The target, a DUF2584 domain-containing protein: MGMPVEFNTMIVTKGKETRIEENVFELMKDGYRIYPLNIPLEVRKTKDGEKTGTAHVEKLELTDNVTKVTYRLVSLHSTN

The starting binder, an antibody Fv: VH: QVQLQQSGPRLVRPSQTLSLTCAISGDSVSNKDAGWSWIRQSPSRGLEWLGRTDNLFGWYDDYAVSVKSRITVNPDTSRNQFTLQLNSVTPEDTALYYCARELLHRKTLSYTIDYWGQGTLVTVSS VL: QSALTQPASVSGSPGQSITISCTGTSSDVERLNYLSWYQQHPDKAPKVLLYEVTKRASGVSSRFSGSKSGNTASLTISGLQAEDQADYHCSSSSLGTGAVFGGGTKLTVL

Co-folded model of the target and the binder:
């Protein structure tokens, strides 16, 4: 029996990201999720919200029905 | 108009801490699109970026590898200024020190150094 | 560490065009997309001329232009004037990489 895997083309943070380097963030997502690596993906706070920036996913760690997403910010689209 | 005014001692003894202050007028140290950096200039090394503090996602510091173990750049929001502390100085730290504003270009996440302080020549000798 | 190489000096006569190069290593191609140029007169702080390779800072004459090919960026000054005599520095700065400067180029106007 396979475990469900979600394919995502957008990084939705919900404010749960952690800055680990100047432009690198970690984000924990429930379930197993696959993101395209090393290409530009939109970043948003919410799925239906405004684009806040663009990032590359550099690493995915899938364990215990959780995905840790490591992404590198490439651009910002809105000012806070 | 943004202006950066430096202050601090011009002579520091080896092994001591070099401390400089940069006062900001015409902008806020808390400006999310600004990085606040220190740069030094010497005949042997030319211009050398030392580090930057920014408030883009909360306060975060980035330091040049060559000084990372000895440097601190601190913002002071109440006085609208930022400081340099460089510990354990040697004569090789003798240089003309500049504070600077780096303006963030959000589409590229690049910085441009668009305002410089007047410079402070700091001599490290016994 | 200087990863950006500039000629130590260049010269030109009034009215001529001159070009100052700034060369990185093969690993610097992306970093050079964020290249800025600074002018520094004697005993003065630098001031920005160009950023992001080609973009002029506010108030900078169109006589100053920039370009990039591979790992080499160039600053071109057309219609050279006496006040252009200064030191010129290239630099790249970004979120994630910090800043690096070239060694500087002294421009003499003959």
């Amino acid at each position: 029996m396979g475990m469900p895997v979600e394919f995502n083309t957008m990084i939705v943070t919900k404010g749960k990201e952690t800055r680990i380097e100047e432009n690198v963030f970690e984000l924990m997502k429930d379930g197993y999720r696959i993101y395209p690596l090393n290409i530009p993906l939109e970043v948003r706070k919410t799925k239906d919200g405004e684009k806040t920036g663009t990032a590359h996913v550099e690493k995915l760690e899938l364990t215990d029905n959780v995905t840790k997403v490591t992404y590198r910010l490439v651009s910002l689209h809105s000012t806070n | 108009q943004v202006q950066l005014q430096q202050s601090g001692p011009r002579l520091v003894r080896p092994s001591q801490t070099l401390s400089l202050t940069c006062a900001i007028s015409g902008d806020s140290v808390s400006n999310k699109d600004a990085g606040w950096s220190w740069i030094r200039q010497s005949p042997s090394r030319g211009l050398e970026w030392l580090g930057r503090t920014d408030n883009l996602f909360g306060w975060y510091d980035d330091y040049a590898v060559s000084v990372k173990s000895r440097i601190t750049v601190n913002p002071d929001t109440s006085r609208n200024q930022f400081t340099l502390q460089l510990n354990s100085v040697t004569p090789e730290d003798t240089a003309l020190y500049y504070c600077a504003r780096e303006l963030l270009h959000r589409k590229t996440l690049s910085y441009t150094i668009d305002y410089w302080g007047q410079g402070t020549l700091v001599t490290v000798s016994s | 560490q200087s990863a950006l190489t500039q000629p130590a000096s260049v010269s030109g006569s009034p009215g001529q065009s001159i070009t100052i190069s700034c060369t990185g290593t093969s690993s610097d191609v992306e970093r050079l997309n964020y290249l800025s140029w600074y002018q520094q007169h004697p005993d003065k702080a630098p001031k920005v001329l160009l950023y992001e390779v080609t973009k002029r800072a506010s108030g900078v004459s169109s006589r100053f232009s920039g370009s990039k090919s591979g790992n080499t960026a160039s600053l071109t000054i057309s219609g050279l004037q006496a006040e252009d005599q200064a030191d010129y520095h290239c630099s790249s700065s970004s979120l994630g990489t910090g800043a690096v400067f070239g060694g500087g180029t002294k421009l003499t106007v003959l």

The site spanned two stretches of target strand and loop, one including Arg19, Glu21, Glu22, Asn23 and Phe25, the other running from Leu73 to Ser78. Numbering is sequential along each chain, not by antibody convention. All structures and binding effects here were computed, not observed.

Trial 1 put glutamate in place of heavy-chain Asp54, which paired with target Arg19 near Glu22, and lysine in place of light-chain Leu95, which rested against target Glu22 and Asn23. The variant was predicted to bind about as strongly as the start, which remained the incumbent. Lysine gained a salt bridge to Glu22, but glutamate probably preserved the repulsion there.

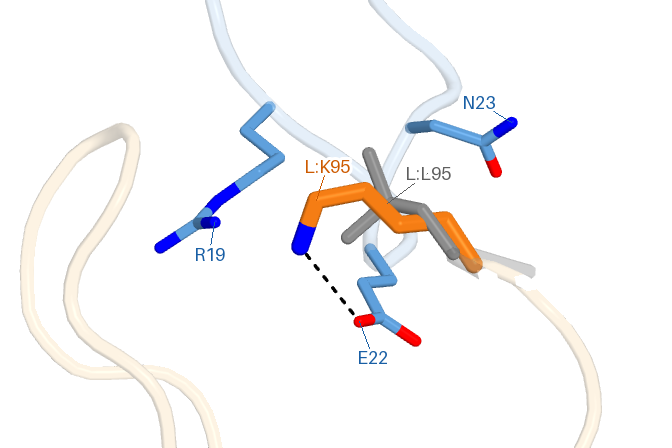
Lysine (orange) in place of light-chain Leu95 (gray), with target Arg19, Glu22 and Asn23 in blue. Only one of the repeated predictions is pictured each time, with dashes for its possible hydrogen bonds; the discussion ignores those that don't recur across predictions.

Trial 2 put lysine in place of heavy-chain Gly58, which grazed target Arg19, and glycine in place of heavy-chain Tyr60, which covered Arg19, Glu21 and Glu22. The modelled variant engaged the target less strongly. Its placement was uncertain, though losing the ring plausibly cost packing.

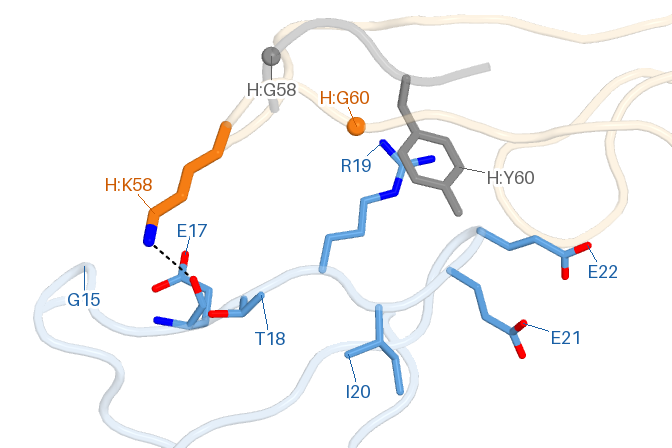
Heavy-chain Gly60 and Lys58 edits, with target Arg19, Glu21 and Glu22.

Trial 3 put asparagine in place of heavy-chain Asp54, target Arg19's partner, and tyrosine in place of heavy-chain Arg106, which held target Leu76 through packing and a backbone hydrogen bond. This yielded a firmer predicted grip and a new incumbent. Asparagine hydrogen-bonded to target Glu22, while tyrosine kept the Leu76 contacts and reached Ser78. Relieving repulsion may have outweighed losing the salt bridges of heavy-chain Asp54 and Arg52.

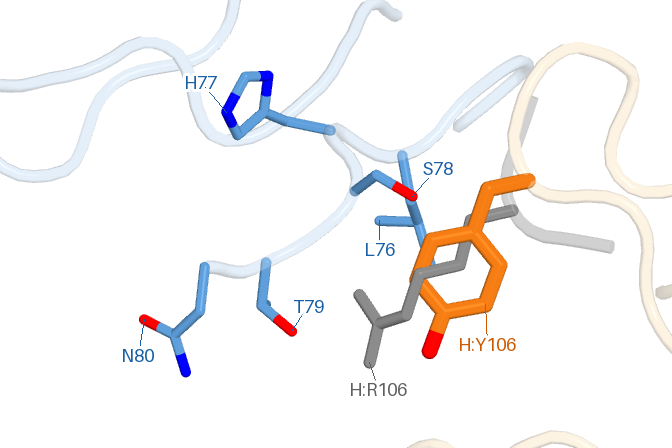
Tyrosine in place of heavy-chain Arg106, with target Leu76, His77 and Ser78.

Trial 4 edited the heavy chain: leucine in place of Asn54, bonded to target Glu22; lysine in place of Tyr60, against target Glu21 and Glu22; and glycine in place of Thr108, brushing target Val74. Predicted affinity fell sharply. No reliable pose emerged, but leucine cannot supply asparagine's side-chain hydrogen bond.

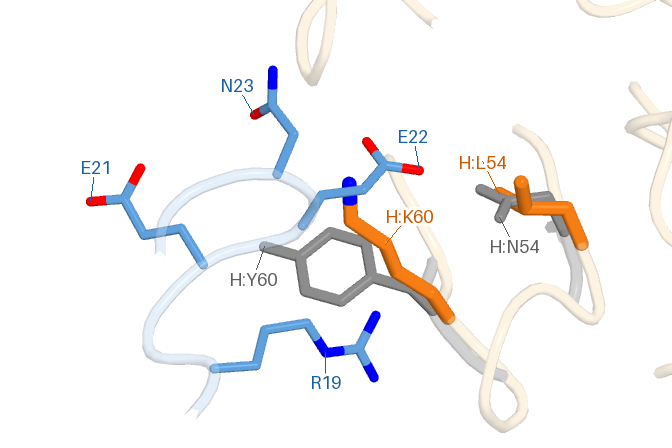
Heavy-chain Lys60 and Leu54 edits, overlaid on the earlier pose with target Arg19 and Glu22.

Trial 5 put arginine in place of heavy-chain Phe57, nestled against target Arg19, Phe25, Leu73 and Leu76, and aspartate in place of light-chain Leu95, beside target Glu22 and Asn23. Computed affinity dropped steeply. The geometry was unresolved; charge in a greasy patch and acid beside acid were both plausible penalties.

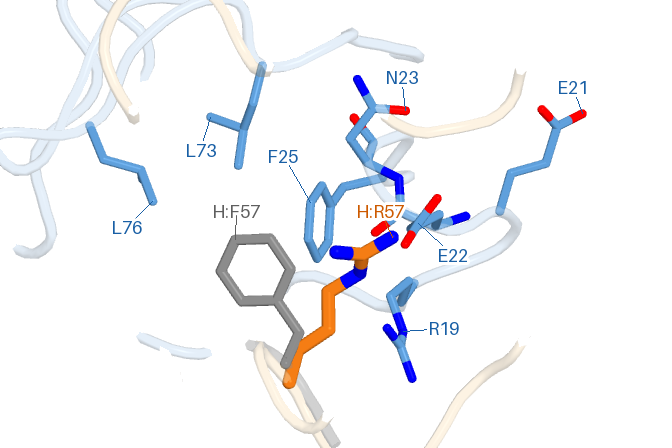
Arginine in place of heavy-chain Phe57, overlaid on the earlier pose with target Phe25, Leu73 and Leu76.

Trial 6 put aspartate in place of heavy-chain Leu109, which lay along target Leu73 through Leu76, and lysine in place of light-chain Gly96, whose backbone bonded to target Glu22. The variant was predicted to bind far less strongly. It found no dependable pose, perhaps because burying aspartate is costly or lysine crowded its loop.

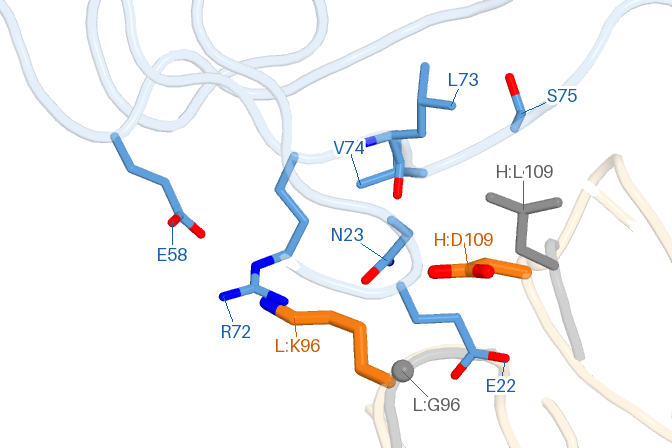
Heavy-chain Asp109 and light-chain Lys96 edits, overlaid on the earlier pose with target Glu22, Leu73 and Val74.

Trial 7 edited the heavy chain: serine in place of Asn54, bonded to target Glu22; arginine in place of Tyr106, against target Leu76 and Ser78; and arginine in place of Tyr111, which lacked steady contact. The modelled variant engaged the target more strongly and became the incumbent. Serine kept the hydrogen bond, and Arg106 still held Leu76. Heavy-chain Arg111 and Arg52 formed salt bridges to Glu22, suggesting better charge matching, though no edit was isolated.

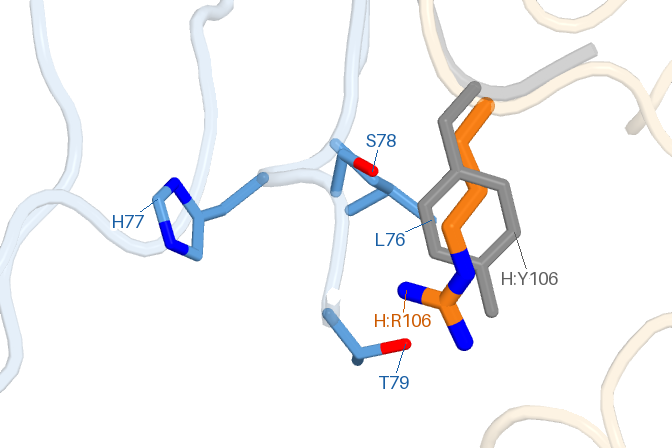
Arginine in place of heavy-chain Tyr106, with target Leu76, His77 and Ser78.

Trial 8 put alanine in place of heavy-chain Ser54, bonded to target Glu22; tyrosine in place of heavy-chain Lys107, skimming target Val74 through Leu76; and phenylalanine in place of light-chain Leu95, against target Glu22 and Asn23. This yielded a much looser predicted grip. Phenylalanine reached target Phe25, but hydrogen bonds to Glu22, Asn23 and Arg19 disappeared, along with heavy-chain Arg52's salt bridge. Extra packing apparently could not compensate.

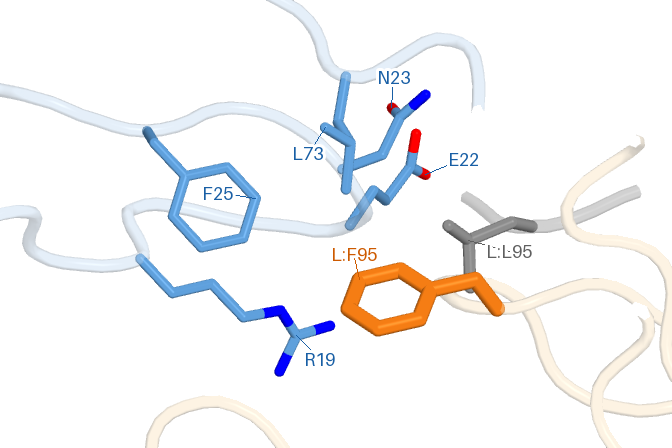
Phenylalanine in place of light-chain Leu95, with target Glu22, Asn23 and Phe25.

Trial 9 put tyrosine in place of both heavy-chain Phe57, on the target's hydrophobic patch, and light-chain Gly96, bonded to target Glu22. Expected affinity fell heavily. Without a trustworthy pose, a buried hydroxyl or a crowded loop remained guesses.

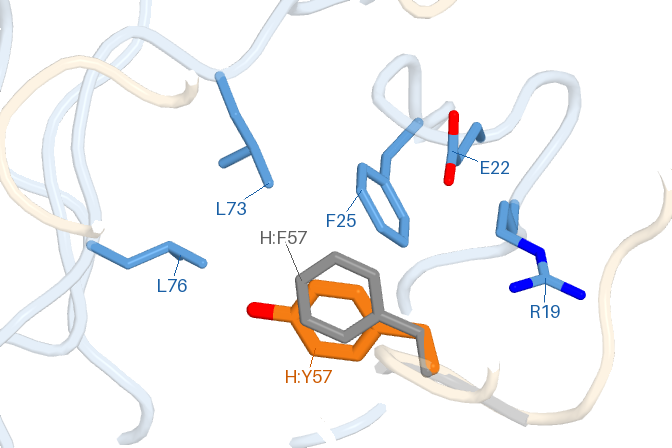
Tyrosine in place of heavy-chain Phe57, overlaid on the earlier pose with target Phe25, Leu73 and Leu76.

Trial 10 put glycine in place of heavy-chain Thr108, grazing target Val74, and phenylalanine in place of heavy-chain Arg111, paired with target Glu22. Computed affinity plunged. The pose was uncertain, but phenylalanine cannot form that salt bridge, and glycine may have loosened the loop.

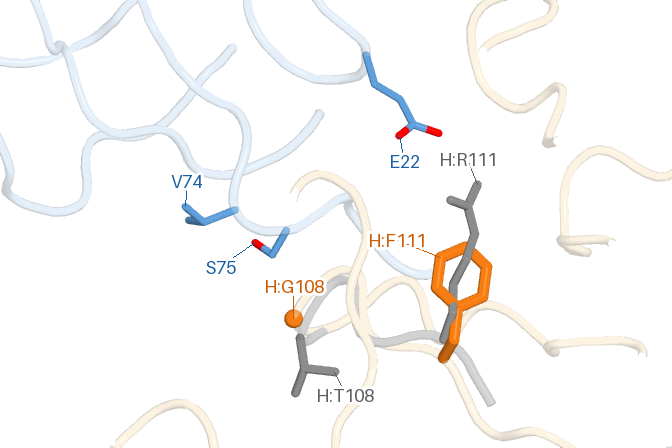
Heavy-chain Gly108 and Phe111 edits, with target Glu22, Val74 and Ser75.

Trial 11 put histidine in place of heavy-chain Lys107, brushing target Val74 through Leu76, and tyrosine in place of light-chain Gly96, bonded to target Glu22. The variant was predicted to bind far less strongly. Tyrosine leaned on target Asn23, but the light-chain backbone bonds to Glu22 and Asn23 vanished, suggesting that bulk disturbed this loop.

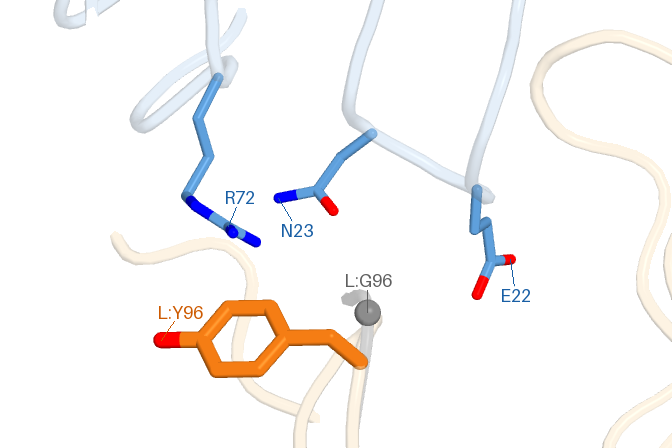
Tyrosine in place of light-chain Gly96, with target Glu22, Asn23 and Arg72.

Trial 12 put lysine in place of heavy-chain Tyr60, spanning target Arg19, Glu21 and Glu22, and alanine in place of heavy-chain Thr108, skimming target Val74. The modelled variant engaged the target far more weakly. Lysine touched only Arg19, and alanine made no lasting contact. Positive charge seemed a poor substitute for a broad ring, even near acids.

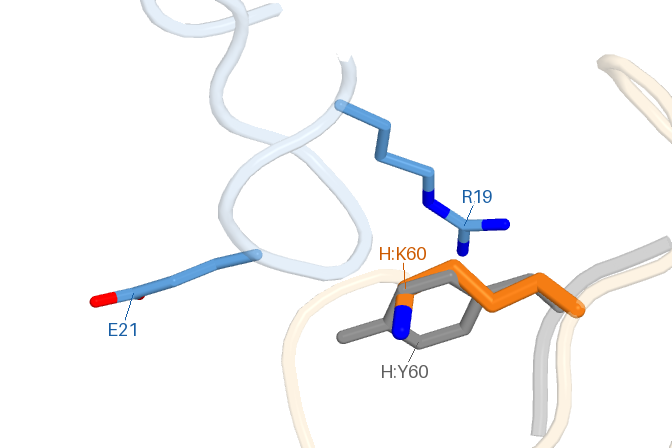
Lysine in place of heavy-chain Tyr60, with target Arg19 and Glu21 and the old binder overlaid on the new pose.

Trial 13 put proline in place of heavy-chain Trp59, whose backbone bonded to target Arg19, and arginine in place of light-chain Gly98, which lacked steady contact. This yielded a firmer predicted grip, and the variant became the incumbent. Proline kept the bond and arginine found no steady partner, so these contacts did not explain the gain. Proline may have stiffened its loop.

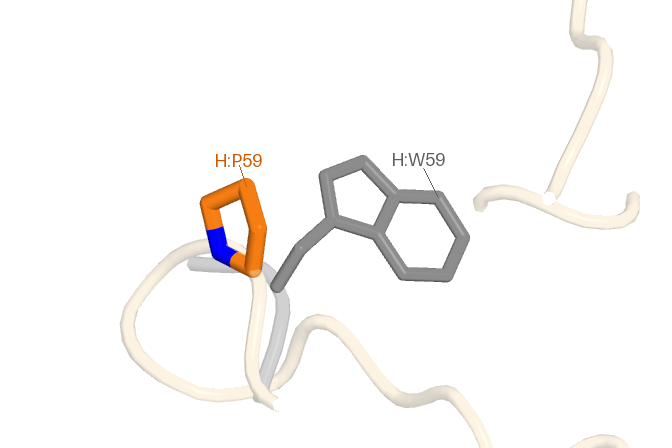
Proline in place of heavy-chain Trp59, with no target residue near enough to draw.

Trial 14 put glutamate in place of heavy-chain Tyr60, against target Arg19 and Glu22, and phenylalanine in place of heavy-chain Thr108, grazing target Val74. Predicted affinity fell sharply. No convincing pose emerged; lost ring packing and repulsion from Glu22 were plausible causes.

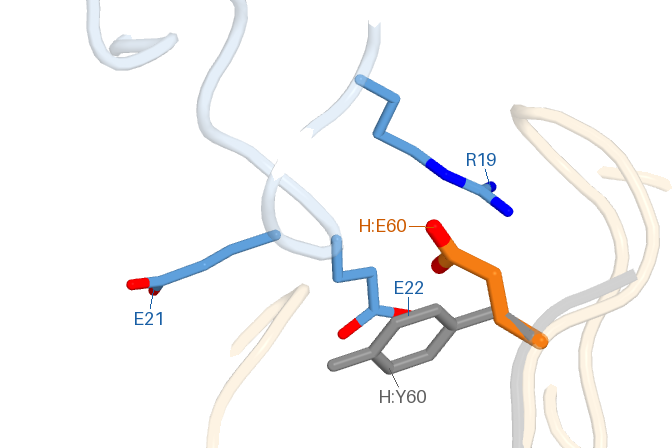
Glutamate in place of heavy-chain Tyr60, overlaid on the earlier pose with target Arg19, Glu21 and Glu22.

Trial 15 put serine in place of heavy-chain Pro59, bonded to target Arg19; arginine in place of heavy-chain Tyr60, against target Arg19 and Glu22; and glycine in place of light-chain Arg98, without a steady partner. Computed affinity dropped steeply. Placement was unclear, but removing the ring and both recently adopted residues could each have contributed.

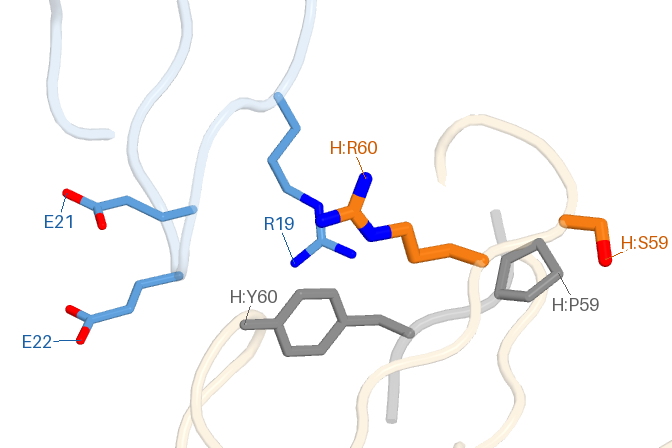
Heavy-chain Arg60 and Ser59 edits, with target Arg19, Glu21 and Glu22.

Trial 16 put glutamine in place of heavy-chain Gly58 and serine in place of light-chain Gly96, whose backbones bonded to target Arg19 and Glu22 respectively. The variant was predicted to bind far less strongly. Its pose was unresolved; either loop may have needed glycine's compactness or backbone freedom.

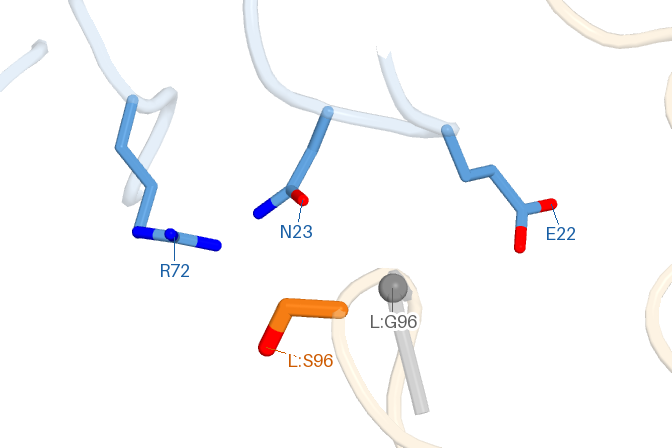
Serine in place of light-chain Gly96, with target Glu22, Asn23 and Arg72.

The best design came from trial 13 and was predicted to bind far better than the start, carrying heavy-chain Ser54, Pro59 and Arg111 and light-chain Arg98: VH: QVQLQQSGPRLVRPSQTLSLTCAISGDSVSNKDAGWSWIRQSPSRGLEWLGRTSNLFGPYDDYAVSVKSRITVNPDTSRNQFTLQLNSVTPEDTALYYCARELLHRKTLSRTIDYWGQGTLVTVSS VL: QSALTQPASVSGSPGQSITISCTGTSSDVERLNYLSWYQQHPDKAPKVLLYEVTKRASGVSSRFSGSKSGNTASLTISGLQAEDQADYHCSSSSLGTRAVFGGGTKLTVL

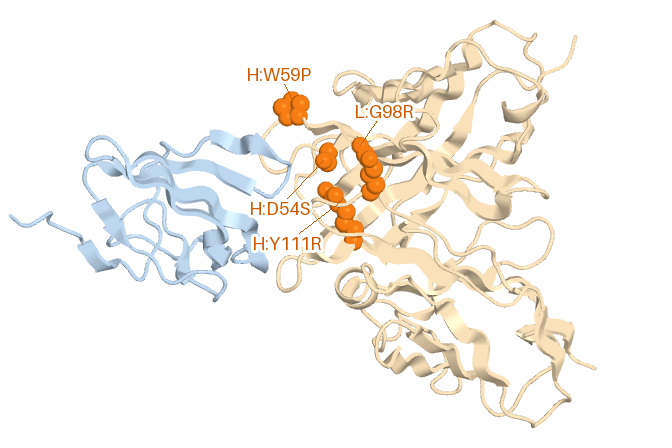
The final complex, target pale blue and binder pale orange, with side chains changed from the start as orange spheres.

Because edits always came in groups, lessons about single positions are inferences. Around target Glu22, the predictions favored a small, neutral hydrogen bonder at heavy-chain 54, arginine at heavy-chain 111 and the ring of heavy-chain Tyr60, alongside light-chain Leu95. Across target Phe25 and Leu73 through Leu76, they favored hydrophobic heavy-chain Phe57 and Leu109, with heavy-chain 106 supplying a backbone bond as either arginine or tyrosine. They also favored preserving the backbone bonds of heavy-chain Gly58 and Pro59 and light-chain Gly96. They disfavored charge on the hydrophobic patch, acids near Glu22, replacing Tyr60, and adding side chains to those two glycines.